The starting design is a 68-residue minibinder with three helices, and it has no reliably predicted position on its target, a bacterial transcriptional regulator. Every structure and binding effect here is computed rather than measured.

Target: MSNAGQTKESGAAKSSKSTCLEPCPIERGMRILGGKWKASILWHLKDEPVRFNDLCRQLGGASKKMVDQRLKEMEEIGLVRRNVLSTRPIAVSYEITEFGRSALCVLEELKEWTEKYGV

Starting binder: SNNMTKEEVKQKALELVRKLPNNITMKPAFAALLKVSQETDLSEDEMAEVAREFGKEAYEIVKEKAKQ

Predicted structure:
């Protein structure tokens, strides 16, 4: 994977108080995963690549336009990769990236947490 | 039509955080906000505002729980 998009500097070691005075991890996490469809999309891509039309069916309740918009955002962030399968007819699939897979830990904790604590 | 406001999303998520066990990290707090955010269509601006405000308040709760 390319490191060209690395924006975070390795700063000082972990600090206890200064992190609460800066943008919290919650704000950054919500930018990446927040909102109605991004987390669901990643969850449905966790095991194998999925074609766009199949993904739209699996999500239920989302318009194709909304899913397409979210996938473009997620591709720009680096959570997913778009694969062109054919051009006649045009067919594409989406695949989770290594960065997207690292985000699955949050999704697995959410699932495990909701089952354990009844939420 | 039945969208929650950004304040309602924040308060509902904080309520979940307060019910979590002691000695937690910010990961379960983020999971709570993420889960509540999936219930409504907030704008990106509202989402950013909610995340920022939630993060400050949730951090205080998590820090206090870690002392117990």
């Amino acid at each position: 994977m390319s490191n060209a998009g690395q924006t975070k500097e390795s700063g000082a070691a972990k600090s206890s108080k200064s992190t609460c005075l800066e943008p919290c991890p919650i704000e950054r996490g919500m930018r990446i995963l927040g909102g109605k469809w991004k987390a669901s999309i990643l969850w449905h891509l966790k095991d194998e690549p999925v074609r766009f039309n199949d993904l739209c069916r699996q999500l239920g309740g989302a318009s194709k336009k909304m899913v397409d918009q979210r996938l473009k955002e997620m591709e720009e962030i680096g959570l997913v990769r778009r694969n062109v399968l054919s051009t006649r007819p045009i067919a594409v699939s989406y695949e989770i990236t290594e960065f997207g897979r690292s985000a699955l830990c949050v999704l697995e904790e959410l699932k495990e947490w909701t089952e354990k604590y009844g939420v | 039509s039945n969208n929650m406001t950004k304040e309602e999303v924040k308060q509902k998520a904080l309520e979940l955080v307060r019910k979590l066990p002691n000695n937690i990290t910010m990961k379960p707090a983020f999971a709570a906000l993420l889960k509540v955010s999936q219930e409504t269509d907030l704008s990106e601006d509202e989402m950013a505002e909610v995340a920022r405000e939630f993060g400050k308040e949730a951090y205080e709760i998590v820090k206090e729980k870690a002392k117990q």

Each mutant is built from and compared with the template, the best design so far.

## Position 27

Q: What does changing binder Lys27 to Ala, in helix 2, do?

A: Predicted binding is essentially unchanged, and the template stays. A long, positive side chain is removed, but neither version settles into a dependable pose.

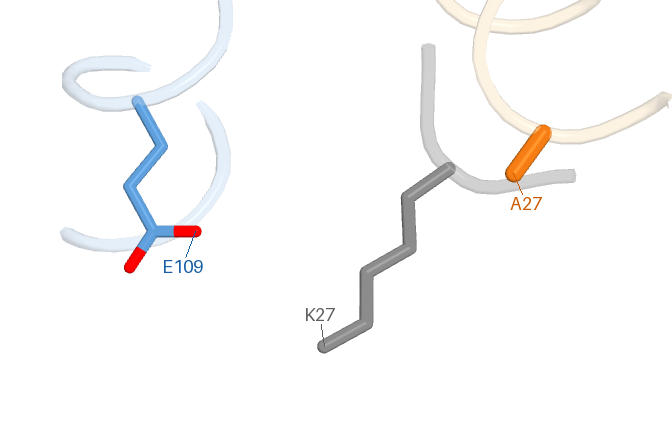
Lys27 to Ala near target Glu109, with the old side chain gray, the new one orange and the target blue. Only one of the repeated predictions is pictured each time, with dashes for its possible hydrogen bonds; the text goes by what most predictions agree on, which may be fewer bonds.

## Positions 40 and 51

Q: How do binder Thr40 to Tyr, in a loop, and Ala51 to Glu, in helix 3, fare together?

A: Predicted binding is weaker. Both side chains grow, but without a trustworthy pose, contacts cannot explain the loss.

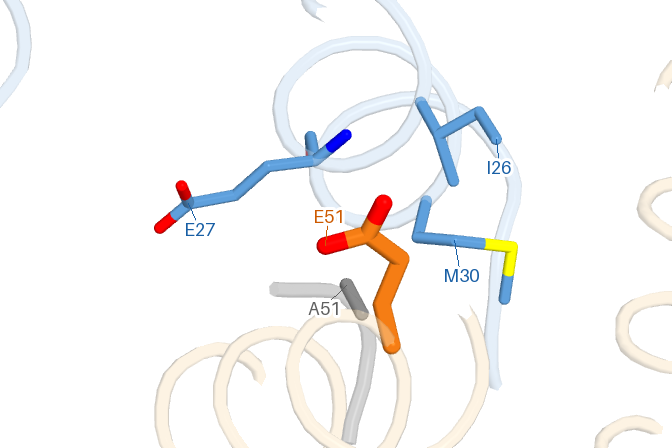
Ala51 to Glu, with target Ile26, Glu27 and Met30.

## Position 34

Q: What about binder Leu34 to Tyr, in helix 2?

A: The substitution is predicted to make little difference. With the aromatic ring, the binder's placement remains uncertain.

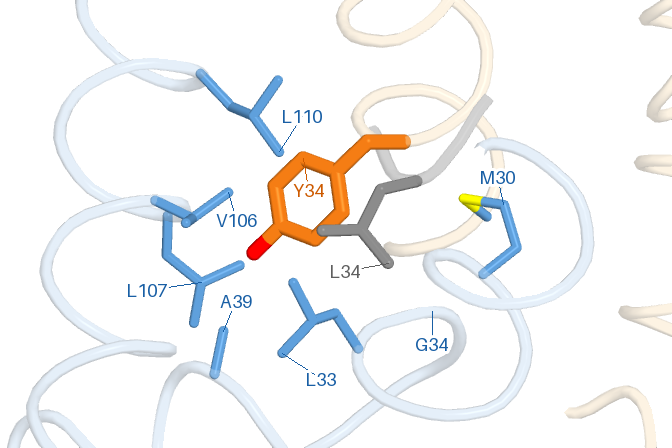
Leu34 to Tyr, with target residues including Met30, Leu33 and Leu110.

## Positions 16 and 51

Q: What follows from binder Leu16 to Val, in helix 1, with Ala51 to Met?

A: The pair is predicted to weaken binding. One hydrophobic side chain shrinks and another grows, with no reliable pose to show why that matters.

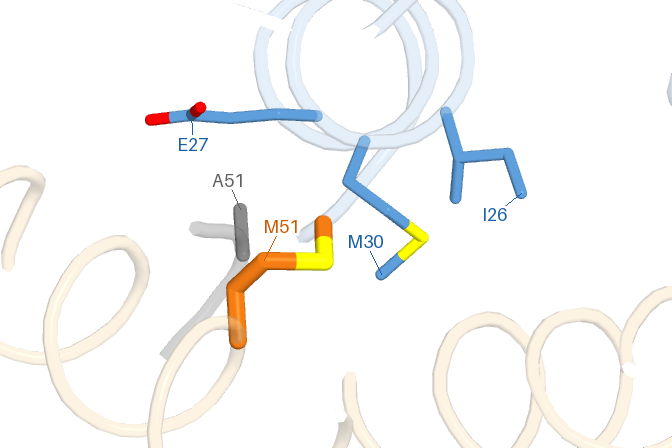
Ala51 to Met, with target Ile26, Glu27 and Met30.

## Position 28

Q: How does binder Pro28 to Asp, in helix 2, turn out?

A: Predicted binding is far stronger, and this mutant becomes the template. A well-defined pose appears, with Asp28 hydrogen-bonded to target Trp113. A carboxylate can accept a bond from the indole NH, as proline's side chain cannot. Removing proline may also ease the helix.

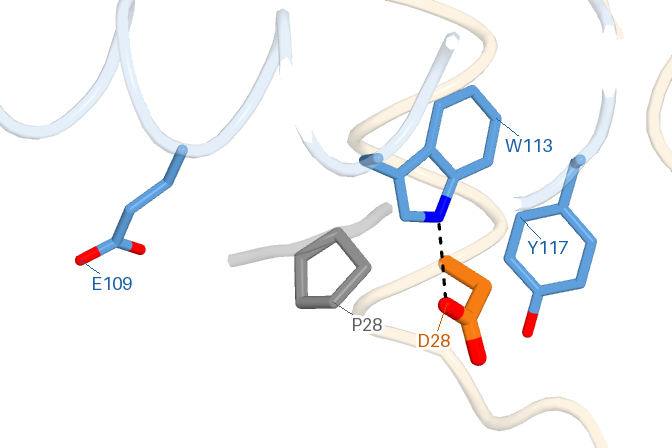
Pro28 to Asp, with target Glu109, Trp113 and Tyr117.

## Positions 28 and 35

Q: What happens with binder Asp28 to Leu and Lys35 to Gly, both in helix 2?

A: They are predicted to be very harmful, and the pose becomes uncertain. Leucine cannot replace the hydrogen bond to target Trp113, while glycine lacks the side chain that rests against target Thr114 and may loosen the helix. Either could be responsible.

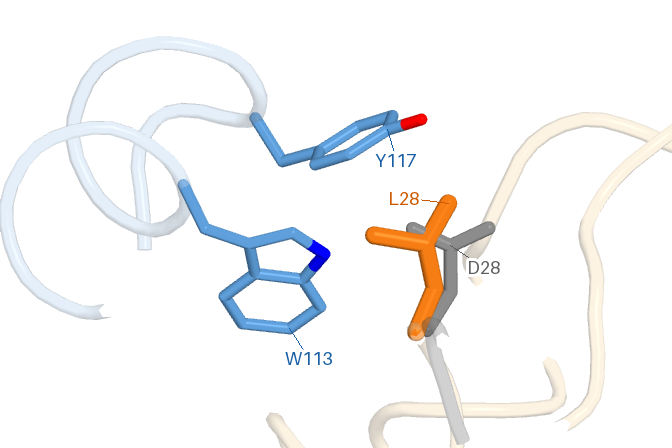
Asp28 to Leu, overlaid on the template's pose, with target Trp113 and Tyr117.

## Positions 24 and 39

Q: What of binder Ile24 to Val, in a loop, with Glu39 to Ile, in helix 2?

A: Predicted binding is weaker. Val24 lies against target Tyr117, which Ile24 only grazes, and position 39 just brushes target Lys36 before and after. These contacts do not explain the decline.

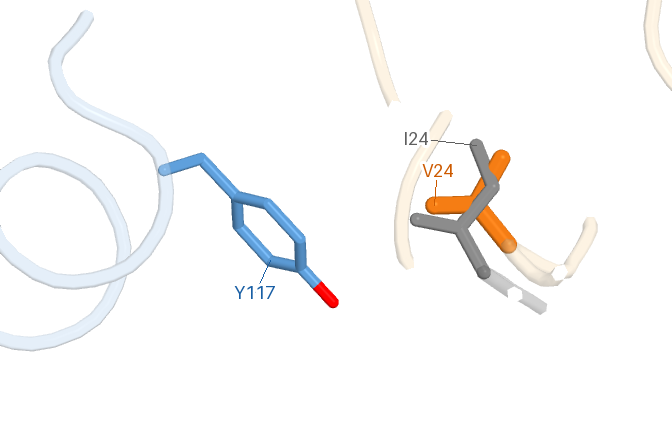
Ile24 to Val, with target Tyr117.

## Position 24

Q: And binder Ile24 to Pro, alone?

A: This is predicted to weaken binding. The light contact with target Tyr117 disappears, as does the salt bridge from binder Asp45 to target Arg31, although binder Phe30 gains packing against target Gly29, Met30 and Leu33. A stiffer loop may shift how the binder sits.

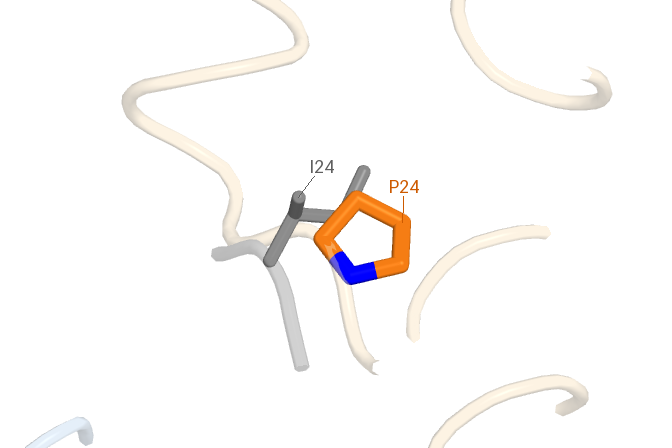
Ile24 to Pro, with the old binder overlaid on the new pose.

## Positions 34 and 52

Q: What comes of binder Leu34 to Ser together with Arg52 to Leu, the latter in helix 3?

A: Predicted binding is much weaker, with no dependable pose. In the template, Leu34 nestles against target Met30, Leu33 and Leu110, and Arg52 lies against target Glu27. Small, polar serine probably suits that hydrophobic patch poorly, but the two effects are not separated.

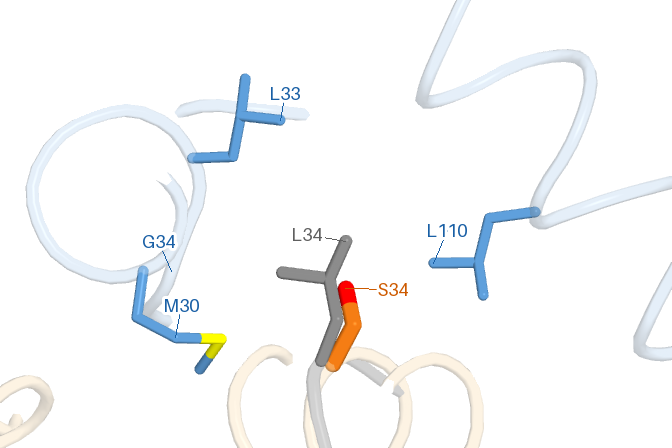
Leu34 to Ser, overlaid on the template's pose, with target Met30, Leu33, Gly34 and Leu110.

## Position 31

Q: How does binder Ala31 to Ile, in helix 2, fare?

A: It is predicted to weaken binding greatly. Isoleucine keeps alanine's contact with target Trp113 and adds target Leu110, while binder Lys27 gains a salt bridge to target Glu109. These gains do not explain the result. Perhaps branching so near the backbone fits awkwardly here.

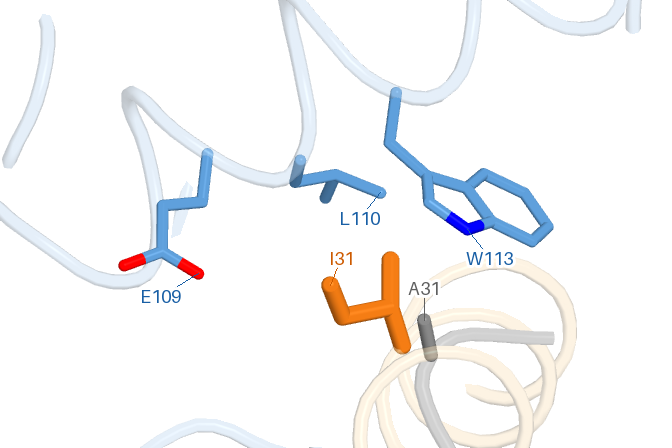
Ala31 to Ile, with target Glu109, Leu110 and Trp113.

## Position 37

Q: What is the effect of binder Ser37 to Thr, in helix 2?

A: It is predicted to be harmless but no improvement, so the template stays. Threonine retains the hydroxyl and the hydrogen bond to the backbone of target Gly35. It adds a backbone-to-backbone bond there, and binder Gln38 gains a bond to the backbone of target Leu33, without evident benefit.

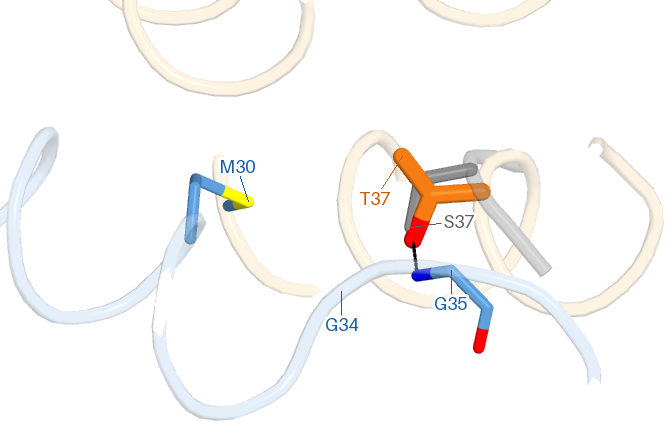
Ser37 to Thr, with target Met30, Gly34 and Gly35.

## Position 34 again

Q: What does binder Leu34 to His do on its own?

A: Predicted binding is far weaker, and the placement becomes unreliable. A polar ring probably cannot replace leucine against target Met30, Leu33 and Leu110. Tyrosine may have made little difference earlier because that template had no settled pose to lose.

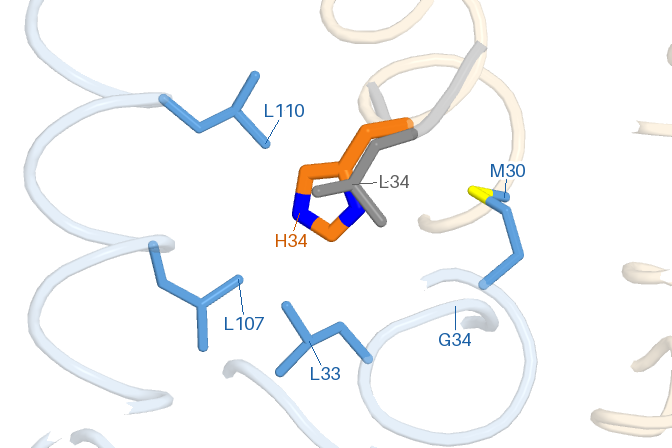
Leu34 to His, overlaid on the template's pose, with target residues including Met30, Leu33 and Leu110.

## Positions 1 and 16

Q: What about binder Ser1 to Leu, at the N-terminus, with Leu16 to Tyr?

A: The combination is predicted to be very harmful. Position 1 makes no lasting contact either way, and position 16 still meets target Val119. Binder Arg52 loses target Glu27, while binder Phe30 and Asp41 gain packing. Tyrosine may crowd helix 1, but the contacts give no clear cause.

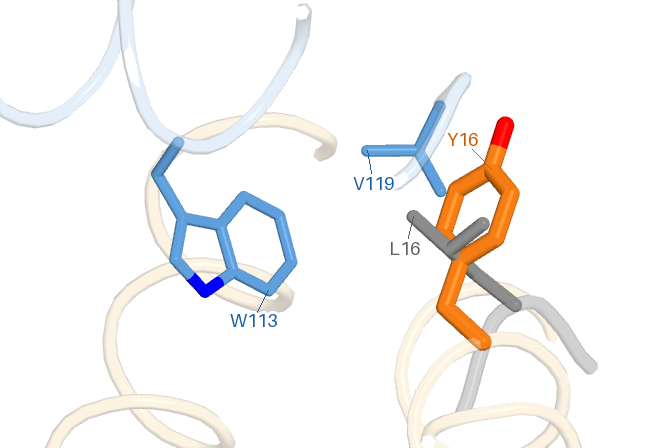
Leu16 to Tyr, with target Trp113 and Val119.

## Position 31 again

Q: How does binder Ala31 to Phe turn out?

A: It is predicted to strengthen binding greatly and joins the template. Where alanine reaches only target Trp113, the ring also covers Glu109 and Leu110. Binder Lys27 gains a salt bridge to target Glu109 and binder Phe30 meets target Gly29 and Met30, although binder Asp41 loses its bridge to target Arg70. Since the isoleucine mutant also reaches Leu110 and gains the Lys27 bridge, the flat aromatic shape probably matters more than bulk alone.

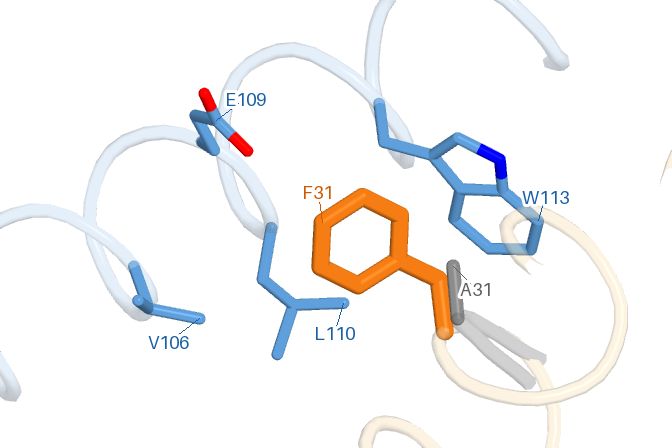
Ala31 to Phe, with target Val106, Glu109, Leu110 and Trp113.

## Position 47

Q: What follows from binder Met47 to Leu, in helix 3?

A: Predicted binding holds about level, and methionine stays. Leucine keeps the contact with target Gly34 but loses target Met30, suggesting that this particular contact is dispensable.

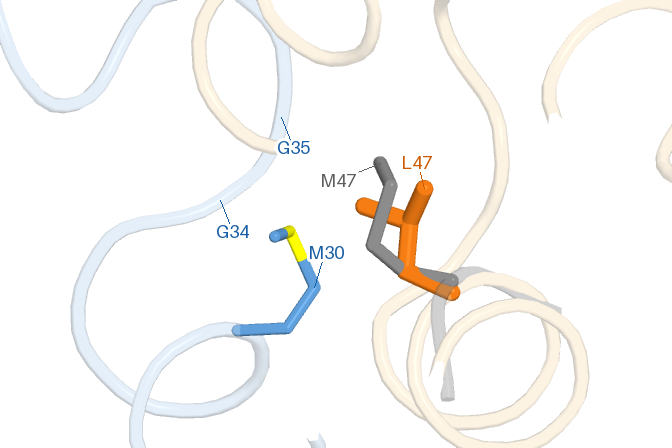
Met47 to Leu, with target Met30, Gly34 and Gly35.

## Position 32

Q: What happens with binder Ala32 to Tyr, in helix 2?

A: Predicted binding is much weaker. Tyrosine presses against target Trp113, which alanine only skims, but binder Leu20 and Pro21 lose target Trp113 and Tyr117 respectively, and binder Asp45 loses its salt bridge to target Arg31. The ring may displace the binder's loop.

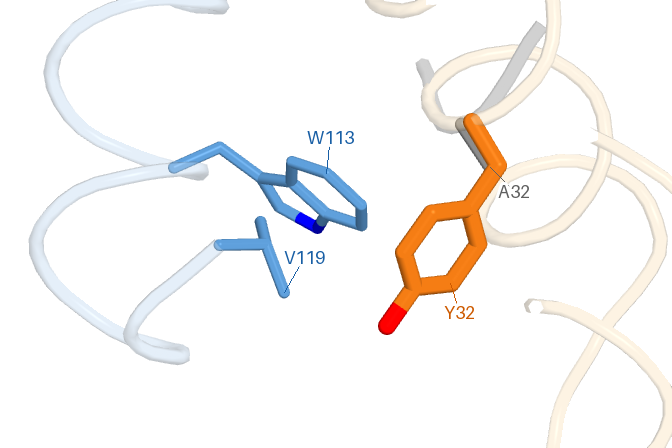
Ala32 to Tyr, with target Trp113 and Val119.

## Positions 44 and 51

Q: What do binder Glu44 to Ser and Ala51 to Gly, both in helix 3, do?

A: The pair is predicted to be helpful and enters the template. Glu44 sits near the like charge of target Glu73. Serine instead hydrogen-bonds to target Lys38 and Glu73 and rests against Arg31. Gly51 only grazes target Cys24, Ile26, Glu27 and Met30, whereas alanine packs against the last three. Binder Gln38 also gains packing with target Leu110, and the backbone of binder Thr40 bonds to target Arg70. Relief of repulsion is a plausible cause, but neither substitution is tested alone.

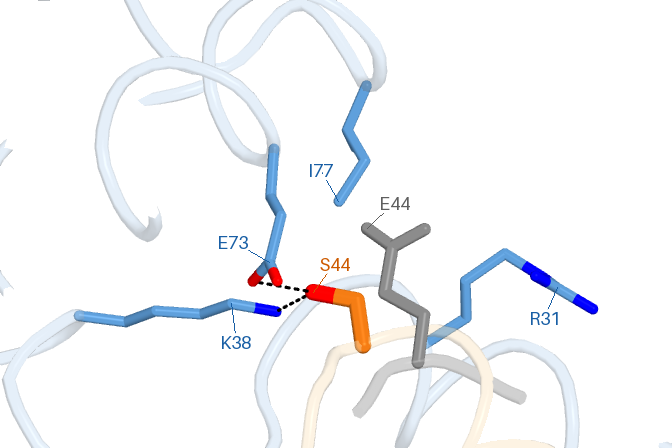
Glu44 to Ser, with target Arg31, Lys38, Glu73 and Ile77.

## What the target wants

The best design carries Pro28 to Asp, Ala31 to Phe, Glu44 to Ser and Ala51 to Gly. Its interface is confidently modelled, and its predicted binding is far stronger than the starting design's.

Final binder: SNNMTKEEVKQKALELVRKLPNNITMKDAFFALLKVSQETDLSSDEMAEVGREFGKEAYEIVKEKAKQ

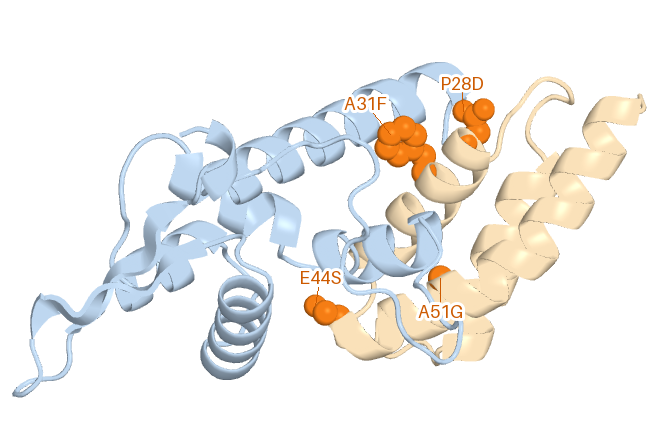
The final complex, with the target pale blue, the binder pale orange and the substituted side chains as orange spheres.

The predictions favor an interface centered on binder helix 2: a hydrogen-bond acceptor at 28 for target Trp113, a flat aromatic at 31 against target Leu110 and Trp113, and leucine at 34, which joins Phe30 against target Met30 and Leu33. Binder Leu20 and Pro21 add nonpolar cover around target Tyr117. In helix 3, they favor a small polar residue at 44 paired with glycine at 51, while Asp45 and Arg52 form salt bridges to target Arg31 and Glu27 respectively.

Conservative changes at binder positions 37 and 47 appear tolerated. The predictions argue against histidine or probably serine at 34, isoleucine at 31, a bulky ring at 32, proline at 24 and, less certainly, a negative charge beside target Glu73.